Researcher: The target is cytochrome c from Bacteroidota.

Target sequence: MISACQKNESTTKTPFTNAAVKSIFDSKCASCHAASGSSSGEWFYDPTDYNTSIKNSIHDIYETVYVKKSMPQGTSLSASDLQAFKSWYDAGYPSN

Starting antibody Fv, numbered sequentially along each chain: VH: QVQLVQSGAEVKKPGASVKVSCKASGYGVAYLNTHWVRQAPGQGLEWIGKINPFSGSTHFNQKFEDRATLTVDRSTSTVYMELSSLRSEDTAVYYCAKSKFGKLRYWGQGTTVTVSS VL: DIQMTQSPSSLSASVGDRVTITCRTSGNVDDRLAWYQQKPGKAPKLLIYNAKYLVDAVPSRFSGSGSGTDYTLTISSLQPEDFATYYCQHYINLPFTFGGGTKVEIK

A model of the two together, with the target as the first chain:
């Protein structure tokens, strides 16, 4: 191991690929929260870096999407999408 | 790793202006809204305003709206706060901070601005 | 503007004591409330967000509770390193405002 080291963990991005919810994020979040989006300043969606983008903000995402239902603005998630999102969150919000 | 590095301390006379810089490093952080908060000696925290670093859109606490200007240099990931018509009560430590969902997650080290005759 | 009334303004307590700090808001902030710790000469540090979630690496002796207009920060067993000033902040709308602060002194 290279304890000097820890370099492998700190330099490797984990992509966000979870089959149950990735399409929800892409269809409902990305237009406003990706690099060119008008709301990227509130939260920046980057599915190439799960830890920084999703995991670091997961409780805020959950609160706005499921609990308060204040996001996404101007539209709503279907009952089945909300259930998929909730189930994914409760399972520990895995990246894949 | 996220870092916000602010410009150094300033000493100004009443009536002058001060411009404080806040440079962000760390991918993704440059996109986040930048806020400015000040703290007078022995006092609490006071929110000045914010800027969206992509659109340049700003919002200010109404107390500062006529004297504060926020700008961004996107090529250097640097936000600037300018406060004009300085008075002695503007003596404070000025912080920049990056927010996520409104709460101020990442803070600069602070810039002391002293306004005295 | 939403006004934040924080109490007490200062307190002294012994190591091991349970400490509570309250934040009352002039309008409903709907759990969009953060708590910060500030040590002398340092920038504030976010401890708790959305009223109840601890930031990673914040000791579990810190907790947040409340709803609507009444919020509480609790330190379950005060430690010497908890000497600091604590601020609440709402972020439901602009302008953001902070409570006046609570200075915690260790006896």
């Amino acid at each position: 191991m290279i304890s000097a080291c820890q370099k492998n963990e700190s330099t490797t991005k984990t992509p966000f690929t979870n089959a149950a919810v990735k399409s929800i994020f892409d269809s409902k979040c990305a237009s406003c929260h990706a690099a060119s989006g008008s709301s990227s300043g509130e939260w920046f969606y980057d599915p190439t870096d799960y830890n920084t983008s999703i995991k670091n903000s997961i409780h805020d995402i959950y609160e706005t999407v499921y609990v308060k239902k204040s996001m996404p603005q101007g539209t709503s998630l279907s009952a089945s999408d909300l259930q998929a999102f909730k189930s994914w969150y409760d399972a520990g919000y895995p990246s894949n | 790793q996220v870092q916000l590095v602010q410009s150094g301390a300033e000493v100004k006379k009443p009536g002058a202006s001060v411009k404080v810089s806040c440079k962000a490093s760390g991918y993704g952080v440059a996109y986040l809204n930048t806020h400015w908060v000040r703290q007078a000696p022995g006092q609490g925290l006071e929110w000045i305003g914010k800027i969206n670093p992509f659109s340049g859109s700003t919002h200010f606490n109404q107390k500062f709206e006529d004297r504060a200007t926020l700008t961004v240099d996107r090529s250097t990931s640097t936000v600037y706060m300018e406060l004009s018509s300085l008075r002695s009560e503007d003596t404070a430590v000025y912080y920049c901070a990056k927010s996520k969902f409104g709460k101020l997650r990442y803070w600069g080290q602070g810039t002391t601005v002293t306004v005295s005759s | 503007d939403i006004q934040m009334t924080q109490s007490p303004s200062s307190l002294s307590a012994s190591v091991g004591d349970r400490v509570t700090i309250t934040c009352r808001t002039s309008g409903n902030v709907d759990d969009r409330l953060a708590w910060y710790q500030q040590k002398p000469g340092k920038a504030p540090k976010l401890l708790i967000y959305n009223a109840k979630y601890l930031v990673d690496a914040v000791p579990s002796r810190f907790s947040g509770s409340g709803s609507g207009t009444d919020y509480t920060l609790t330190i379950s067993s005060l430690q010497p390193e908890d000497f600091a000033t604590y601020y609440c902040q709402h972020y439901i709308n602009l302008p953001f405002t902070f409570g006046g602060g609570t200075k915690v002194e260790i006896k």

Modeller: Every structure and outcome here is a computational prediction, not a laboratory measurement.

Researcher: What does the first round's mutation, HC R105H in CDR-H3, do?

Modeller: It is predicted to be harmless. Both side chains only graze target N56, and HC K100 loses its hydrogen bond there without evident cost. The starting design remains the template.

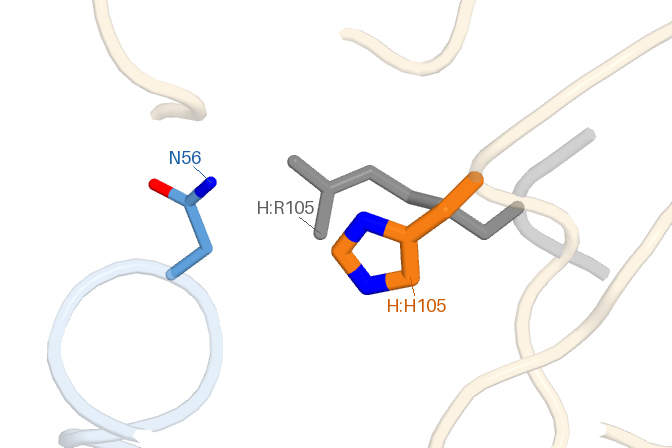
HC R105H beside target N56, with the old side chain gray, the new one orange and the target blue. Dashes in these pictures mark polar contacts in a single prediction; the text goes by what most predictions agree on, which may be fewer bonds.

Researcher: And LC D30Q, in CDR-L1?

Modeller: Predicted affinity holds steady. The aspartate forms a salt bridge with target K68, while neutral glutamine finds no lasting partner. That bridge appears dispensable, but the template stays.

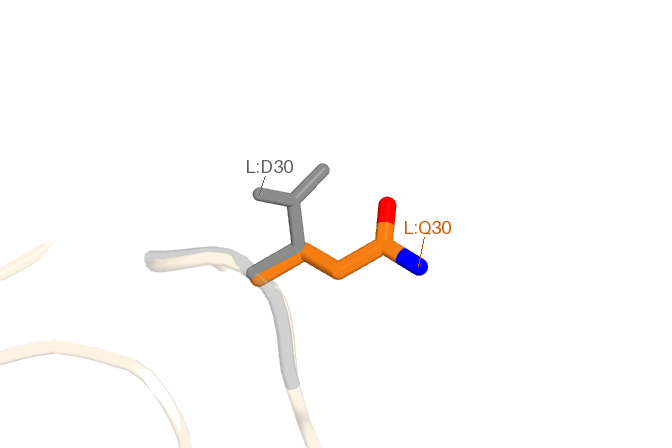
LC D30Q, with the old binder overlaid on the new pose and no target residue near enough to draw.

Researcher: What about HC Y31T, F101I and Y106I together?

Modeller: They are predicted to destabilize the complex and are dropped. In the template, HC Y31 rests against target A35 and F44, HC F101 against target W43 and D60, and HC Y106 brushes target N56. Losing three rings plausibly costs packing, but the mutant's placement is too uncertain to describe new contacts.

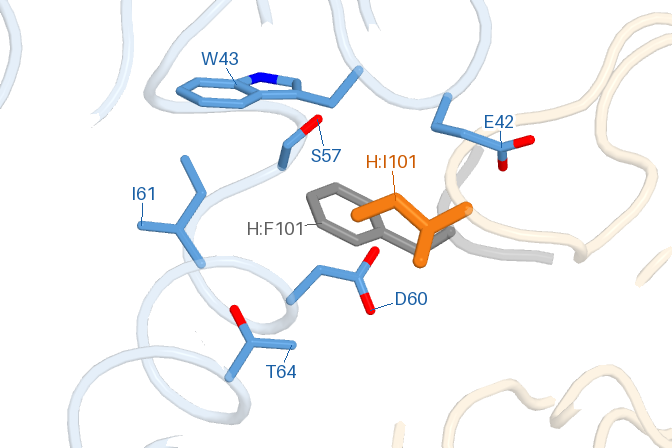
HC F101I with target E42, W43, S57, D60, I61 and T64.

Researcher: How does HC Y27M in CDR-H1 fare?

Modeller: It leaves predicted affinity about the same. Tyrosine lies against target F44 and D46, whereas methionine makes no persistent contact, so this ring seems optional. The template is unchanged.

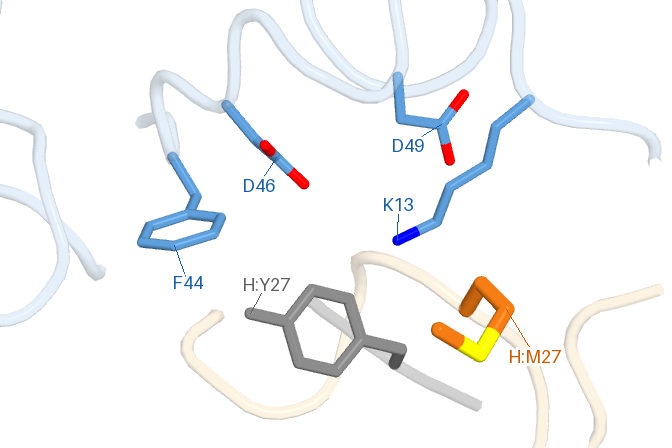
HC Y27M with target K13, F44, D46 and D49.

Researcher: Next is HC R105E.

Modeller: Predicted affinity rises, and this becomes the template. The charge reverses, yet glutamate, like arginine, only skims target N56 in this comparison. The contacts do not explain the gain.

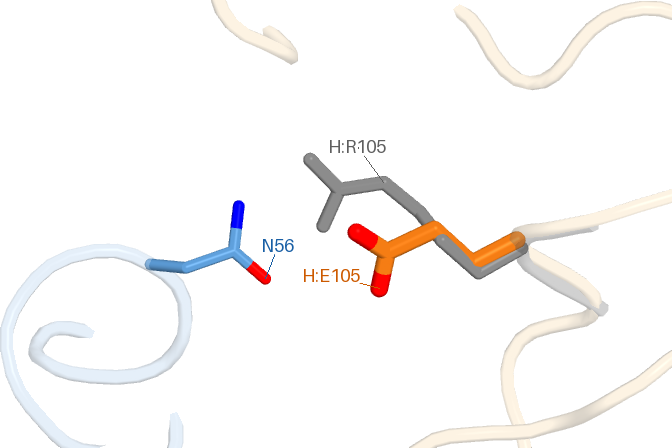
HC R105E beside target N56.

Researcher: What follows from HC K100P and Y106F with LC N50R?

Modeller: The trio is predicted to stabilize the complex and is carried forward. In CDR-L2, LC R50 trades asparagine's hydrogen bond to target E63 for a salt bridge with target D60 and packs against both, a sensible match for this acidic helix. HC F106 reaches target T52, while HC P100 gives up lysine's hydrogen bond to target N56. Nearby, HC L32 gains contact with target W43, though salt bridges elsewhere to target E42 and E63 disappear. No single mutation can take the credit.

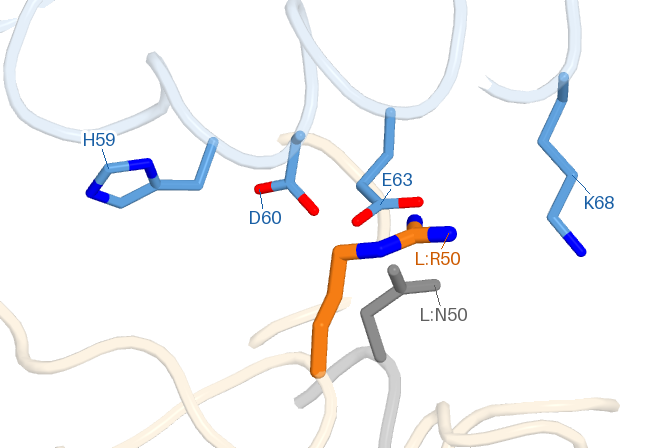
LC N50R with target H59, D60, E63 and K68.

Researcher: And HC Y31F and F106I with LC Y53F?

Modeller: Together they are predicted to be harmless, and the template stands. HC F31 still covers target A35, S40 and F44, suggesting that the hydroxyl is unnecessary. LC F53 stays against target H59 but cannot hydrogen-bond to target E63, and HC I106 loses touch with target T52.

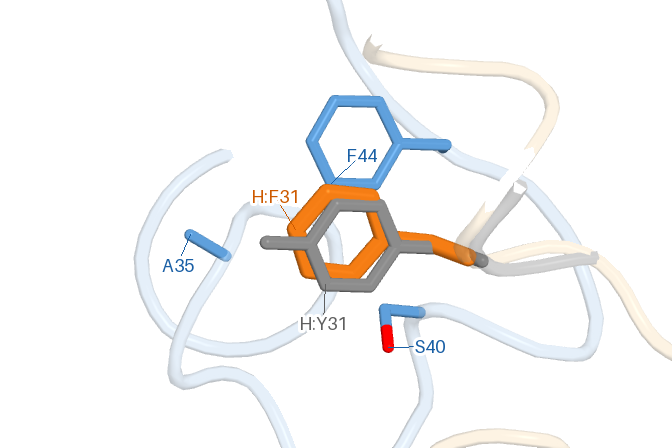
HC Y31F with target A35, S40 and F44.

Researcher: What about HC Y27N and E105V with LC R50Q?

Modeller: Predicted affinity is essentially unchanged, so the template is too. HC N27 leaves target F44 and D46, and HC V105 lacks the hydrogen bond that glutamate makes to target N56 in the current template. LC Q50 replaces the salt bridge to target D60 with a hydrogen bond, so a neutral donor may suffice there.

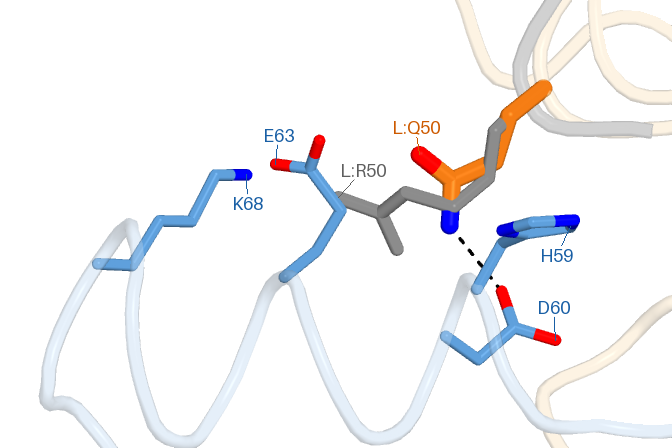
LC R50Q with target H59, D60, E63 and K68.

Researcher: How do HC G28W and L32T with LC Y49Q fare?

Modeller: Predicted affinity falls sharply, and all are discarded. HC W28 adds packing against target F44 and T52 where glycine hardly reaches, while HC T32 shifts from target W43 to F44. At LC 49, a framework position, tyrosine lies against target H59 and D60 and hydrogen-bonds to the H59 backbone. Glutamine instead bonds to the backbone of target N56. The lost packing may outweigh the new contacts, but the effects cannot be separated.

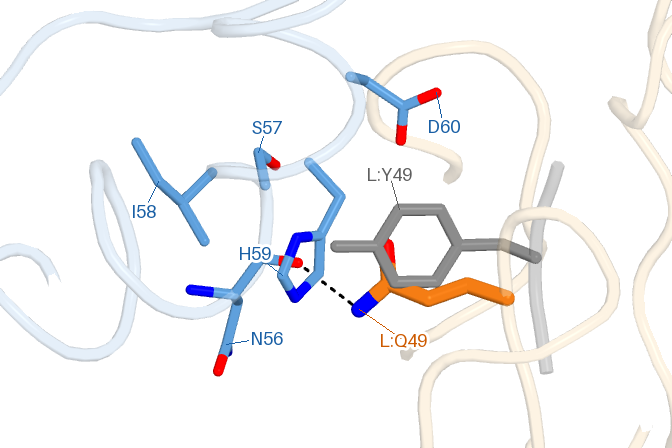
LC Y49Q with target N56, S57, I58, H59 and D60.

Researcher: And HC G28S with LC D30H and Y49Q?

Modeller: This set is predicted to be harmful and is not kept. HC S28 gains a hydrogen bond to target D49, LC H30 loses the bridge to target K68, and LC Q49 again abandons target H59 and D60. Since losing that bridge is tolerated in round two, suspicion falls on positions LC 49 and HC 28.

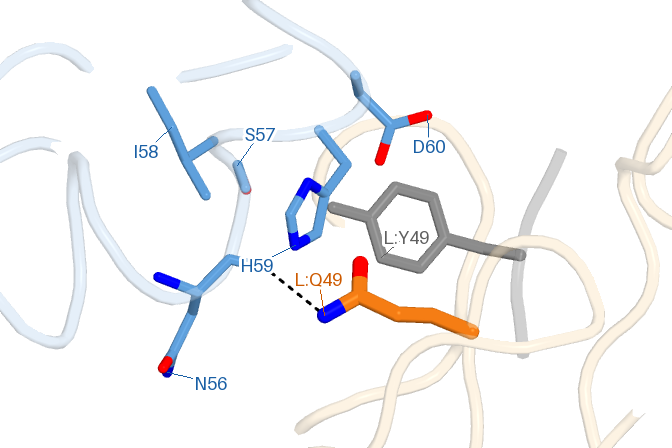
LC Y49Q with target N56, S57, I58, H59 and D60.

Researcher: What does HC S99R in CDR-H3 do alone?

Modeller: It is predicted to destabilize the complex greatly, so serine stays. Serine only grazes target G41 and E42, while arginine forms a salt bridge with E42. However, HC V2 loses target T52 and LC Y53 loses its hydrogen bond to target E63. The bulkier side chain may disturb the overall fit by more than the bridge repays.

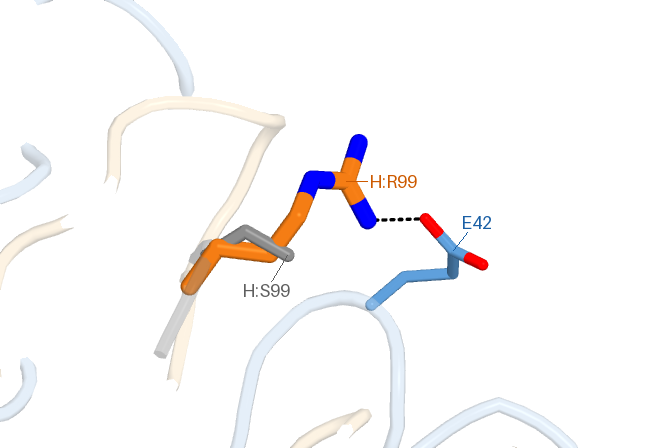
HC S99R beside target E42.

Researcher: Next come HC P100T and F101Y with LC Y49D.

Modeller: Predicted affinity falls, leaving the template in place. HC T100 hydrogen-bonds to target S57, which proline only brushes, though HC K103 loses its own bond there. HC Y101 preserves phenylalanine's packing and its backbone hydrogen bond to target E42. LC D49 replaces a ring with a negative charge beside target D60. Repulsion is a plausible cause, though not an isolated one.

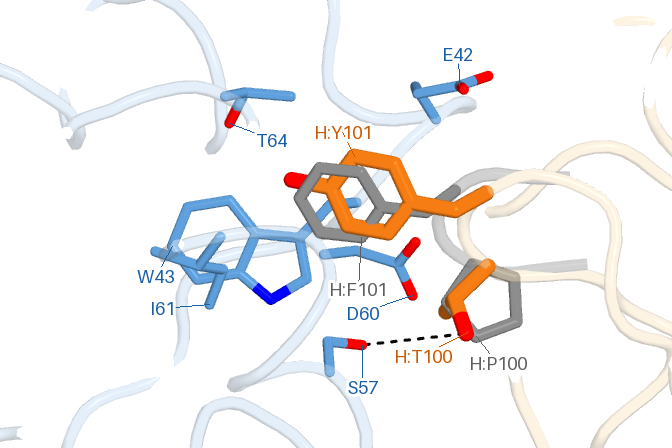
HC F101Y and P100T with target E42, W43, S57, D60, I61 and T64.

Researcher: What about HC F54N and E105Y with LC L33T?

Modeller: They are predicted to be helpful and give the new template. In CDR-H2, HC N54 just reaches target S40 and G41, where phenylalanine has no stable contact. HC Y105 packs against target N56 without glutamate's hydrogen bond, and LC 33 stays off the target either way. HC K103 gains a hydrogen bond to the backbone of target N56. That may contribute, but the responsible mutation is unclear.

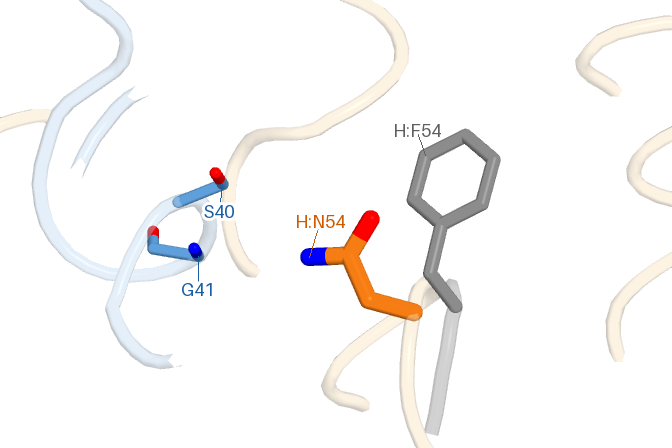
HC F54N with target S40 and G41.

Researcher: And HC K103N?

Modeller: Predicted affinity falls steeply, so lysine is retained. It forms a salt bridge with target D60 and hydrogen-bonds to target S57 and the N56 backbone. Shorter, uncharged asparagine manages only a hydrogen bond to D60. This site appears to need lysine's reach and charge.

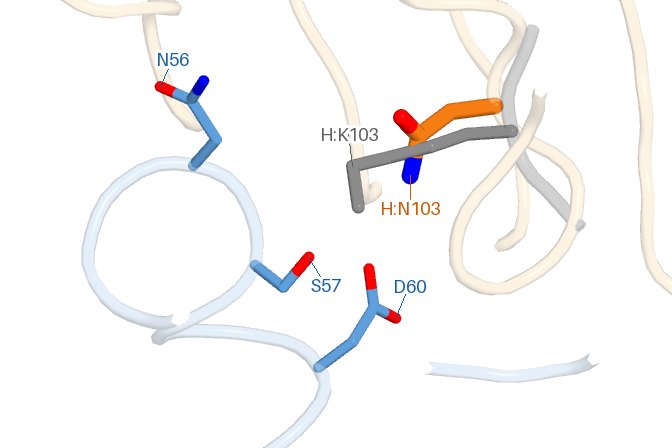
HC K103N with target N56, S57 and D60.

Researcher: What happens with LC Y49V?

Modeller: It is predicted to be very harmful and is not adopted. Valine makes no lasting contact, leaving target H59 and D60 without the tyrosine ring against them. This single mutation suggests that hydrophobicity alone is insufficient, and fits the losses in the rounds with glutamine or aspartate here.

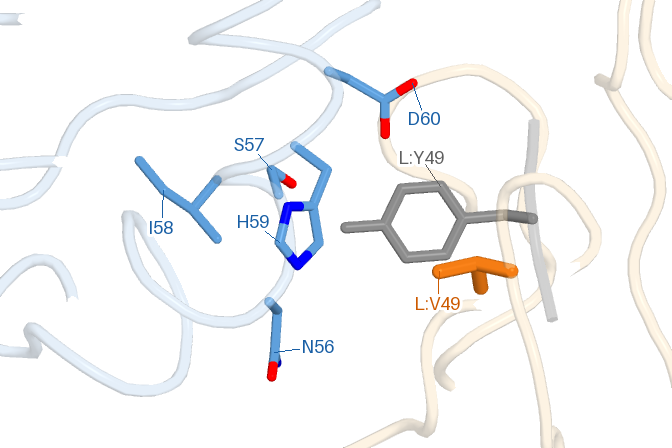
LC Y49V with target N56, S57, I58, H59 and D60.

Researcher: And LC R32Y in CDR-L1?

Modeller: It is predicted to be harmless. Tyrosine removes a positive charge near target K68 and only grazes that residue, while LC R50 loses its bridge to target D60. The two effects might offset each other, or both might be minor. The template stays.

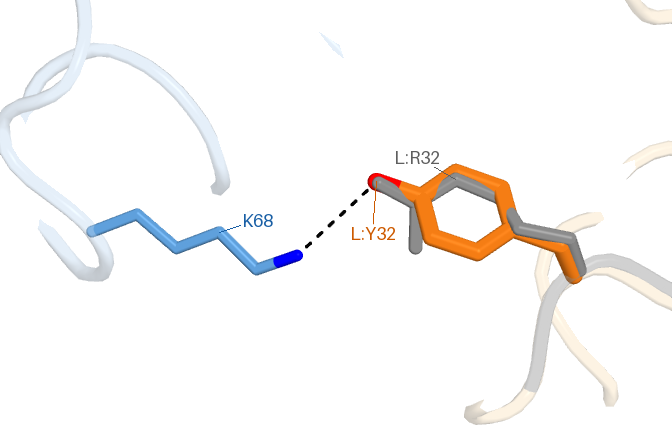
LC R32Y beside target K68.

Researcher: Which design is best overall?

Modeller: The template from round thirteen, carrying HC F54N, K100P, R105Y and Y106F with LC L33T and N50R. Its predicted affinity is far above the starting design's, and its interface is modelled with confidence.

Its sequence: VH: QVQLVQSGAEVKKPGASVKVSCKASGYGVAYLNTHWVRQAPGQGLEWIGKINPNSGSTHFNQKFEDRATLTVDRSTSTVYMELSSLRSEDTAVYYCAKSPFGKLYFWGQGTTVTVSS VL: DIQMTQSPSSLSASVGDRVTITCRTSGNVDDRTAWYQQKPGKAPKLLIYRAKYLVDAVPSRFSGSGSGTDYTLTISSLQPEDFATYYCQHYINLPFTFGGGTKVEIK

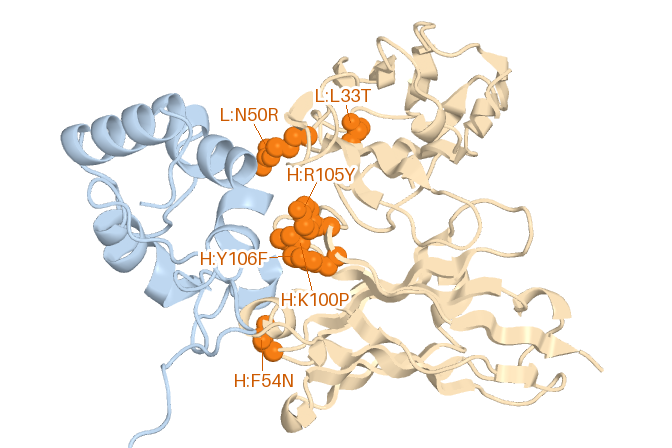
The whole final complex, with the target pale blue, the binder pale orange and side chains that differ from the start as orange spheres.

Researcher: So what does this target want from a binder?

Modeller: The predictions favor an interface centred on target N56 to D60. The clearest needs are a long, positive side chain at HC 103 and a tyrosine ring at LC 49 against target H59 and D60. With less certainty, they favor aromatic rings at HC 101, against target W43, and HC 31, against target F44, plus a hydrogen-bond donor at LC 50 facing target D60.

HC 105 accepts varied chemistry, with glutamate predicted to beat arginine and tyrosine present in the best design. The HC 27 ring and the LC 30 salt bridge appear optional.

The predictions argue against shortening and neutralizing HC K103, putting a smaller or acidic residue at LC 49, or placing arginine at HC 99, even though it gains a salt bridge. Replacing HC G28 also warrants caution, although it changes only alongside other mutations.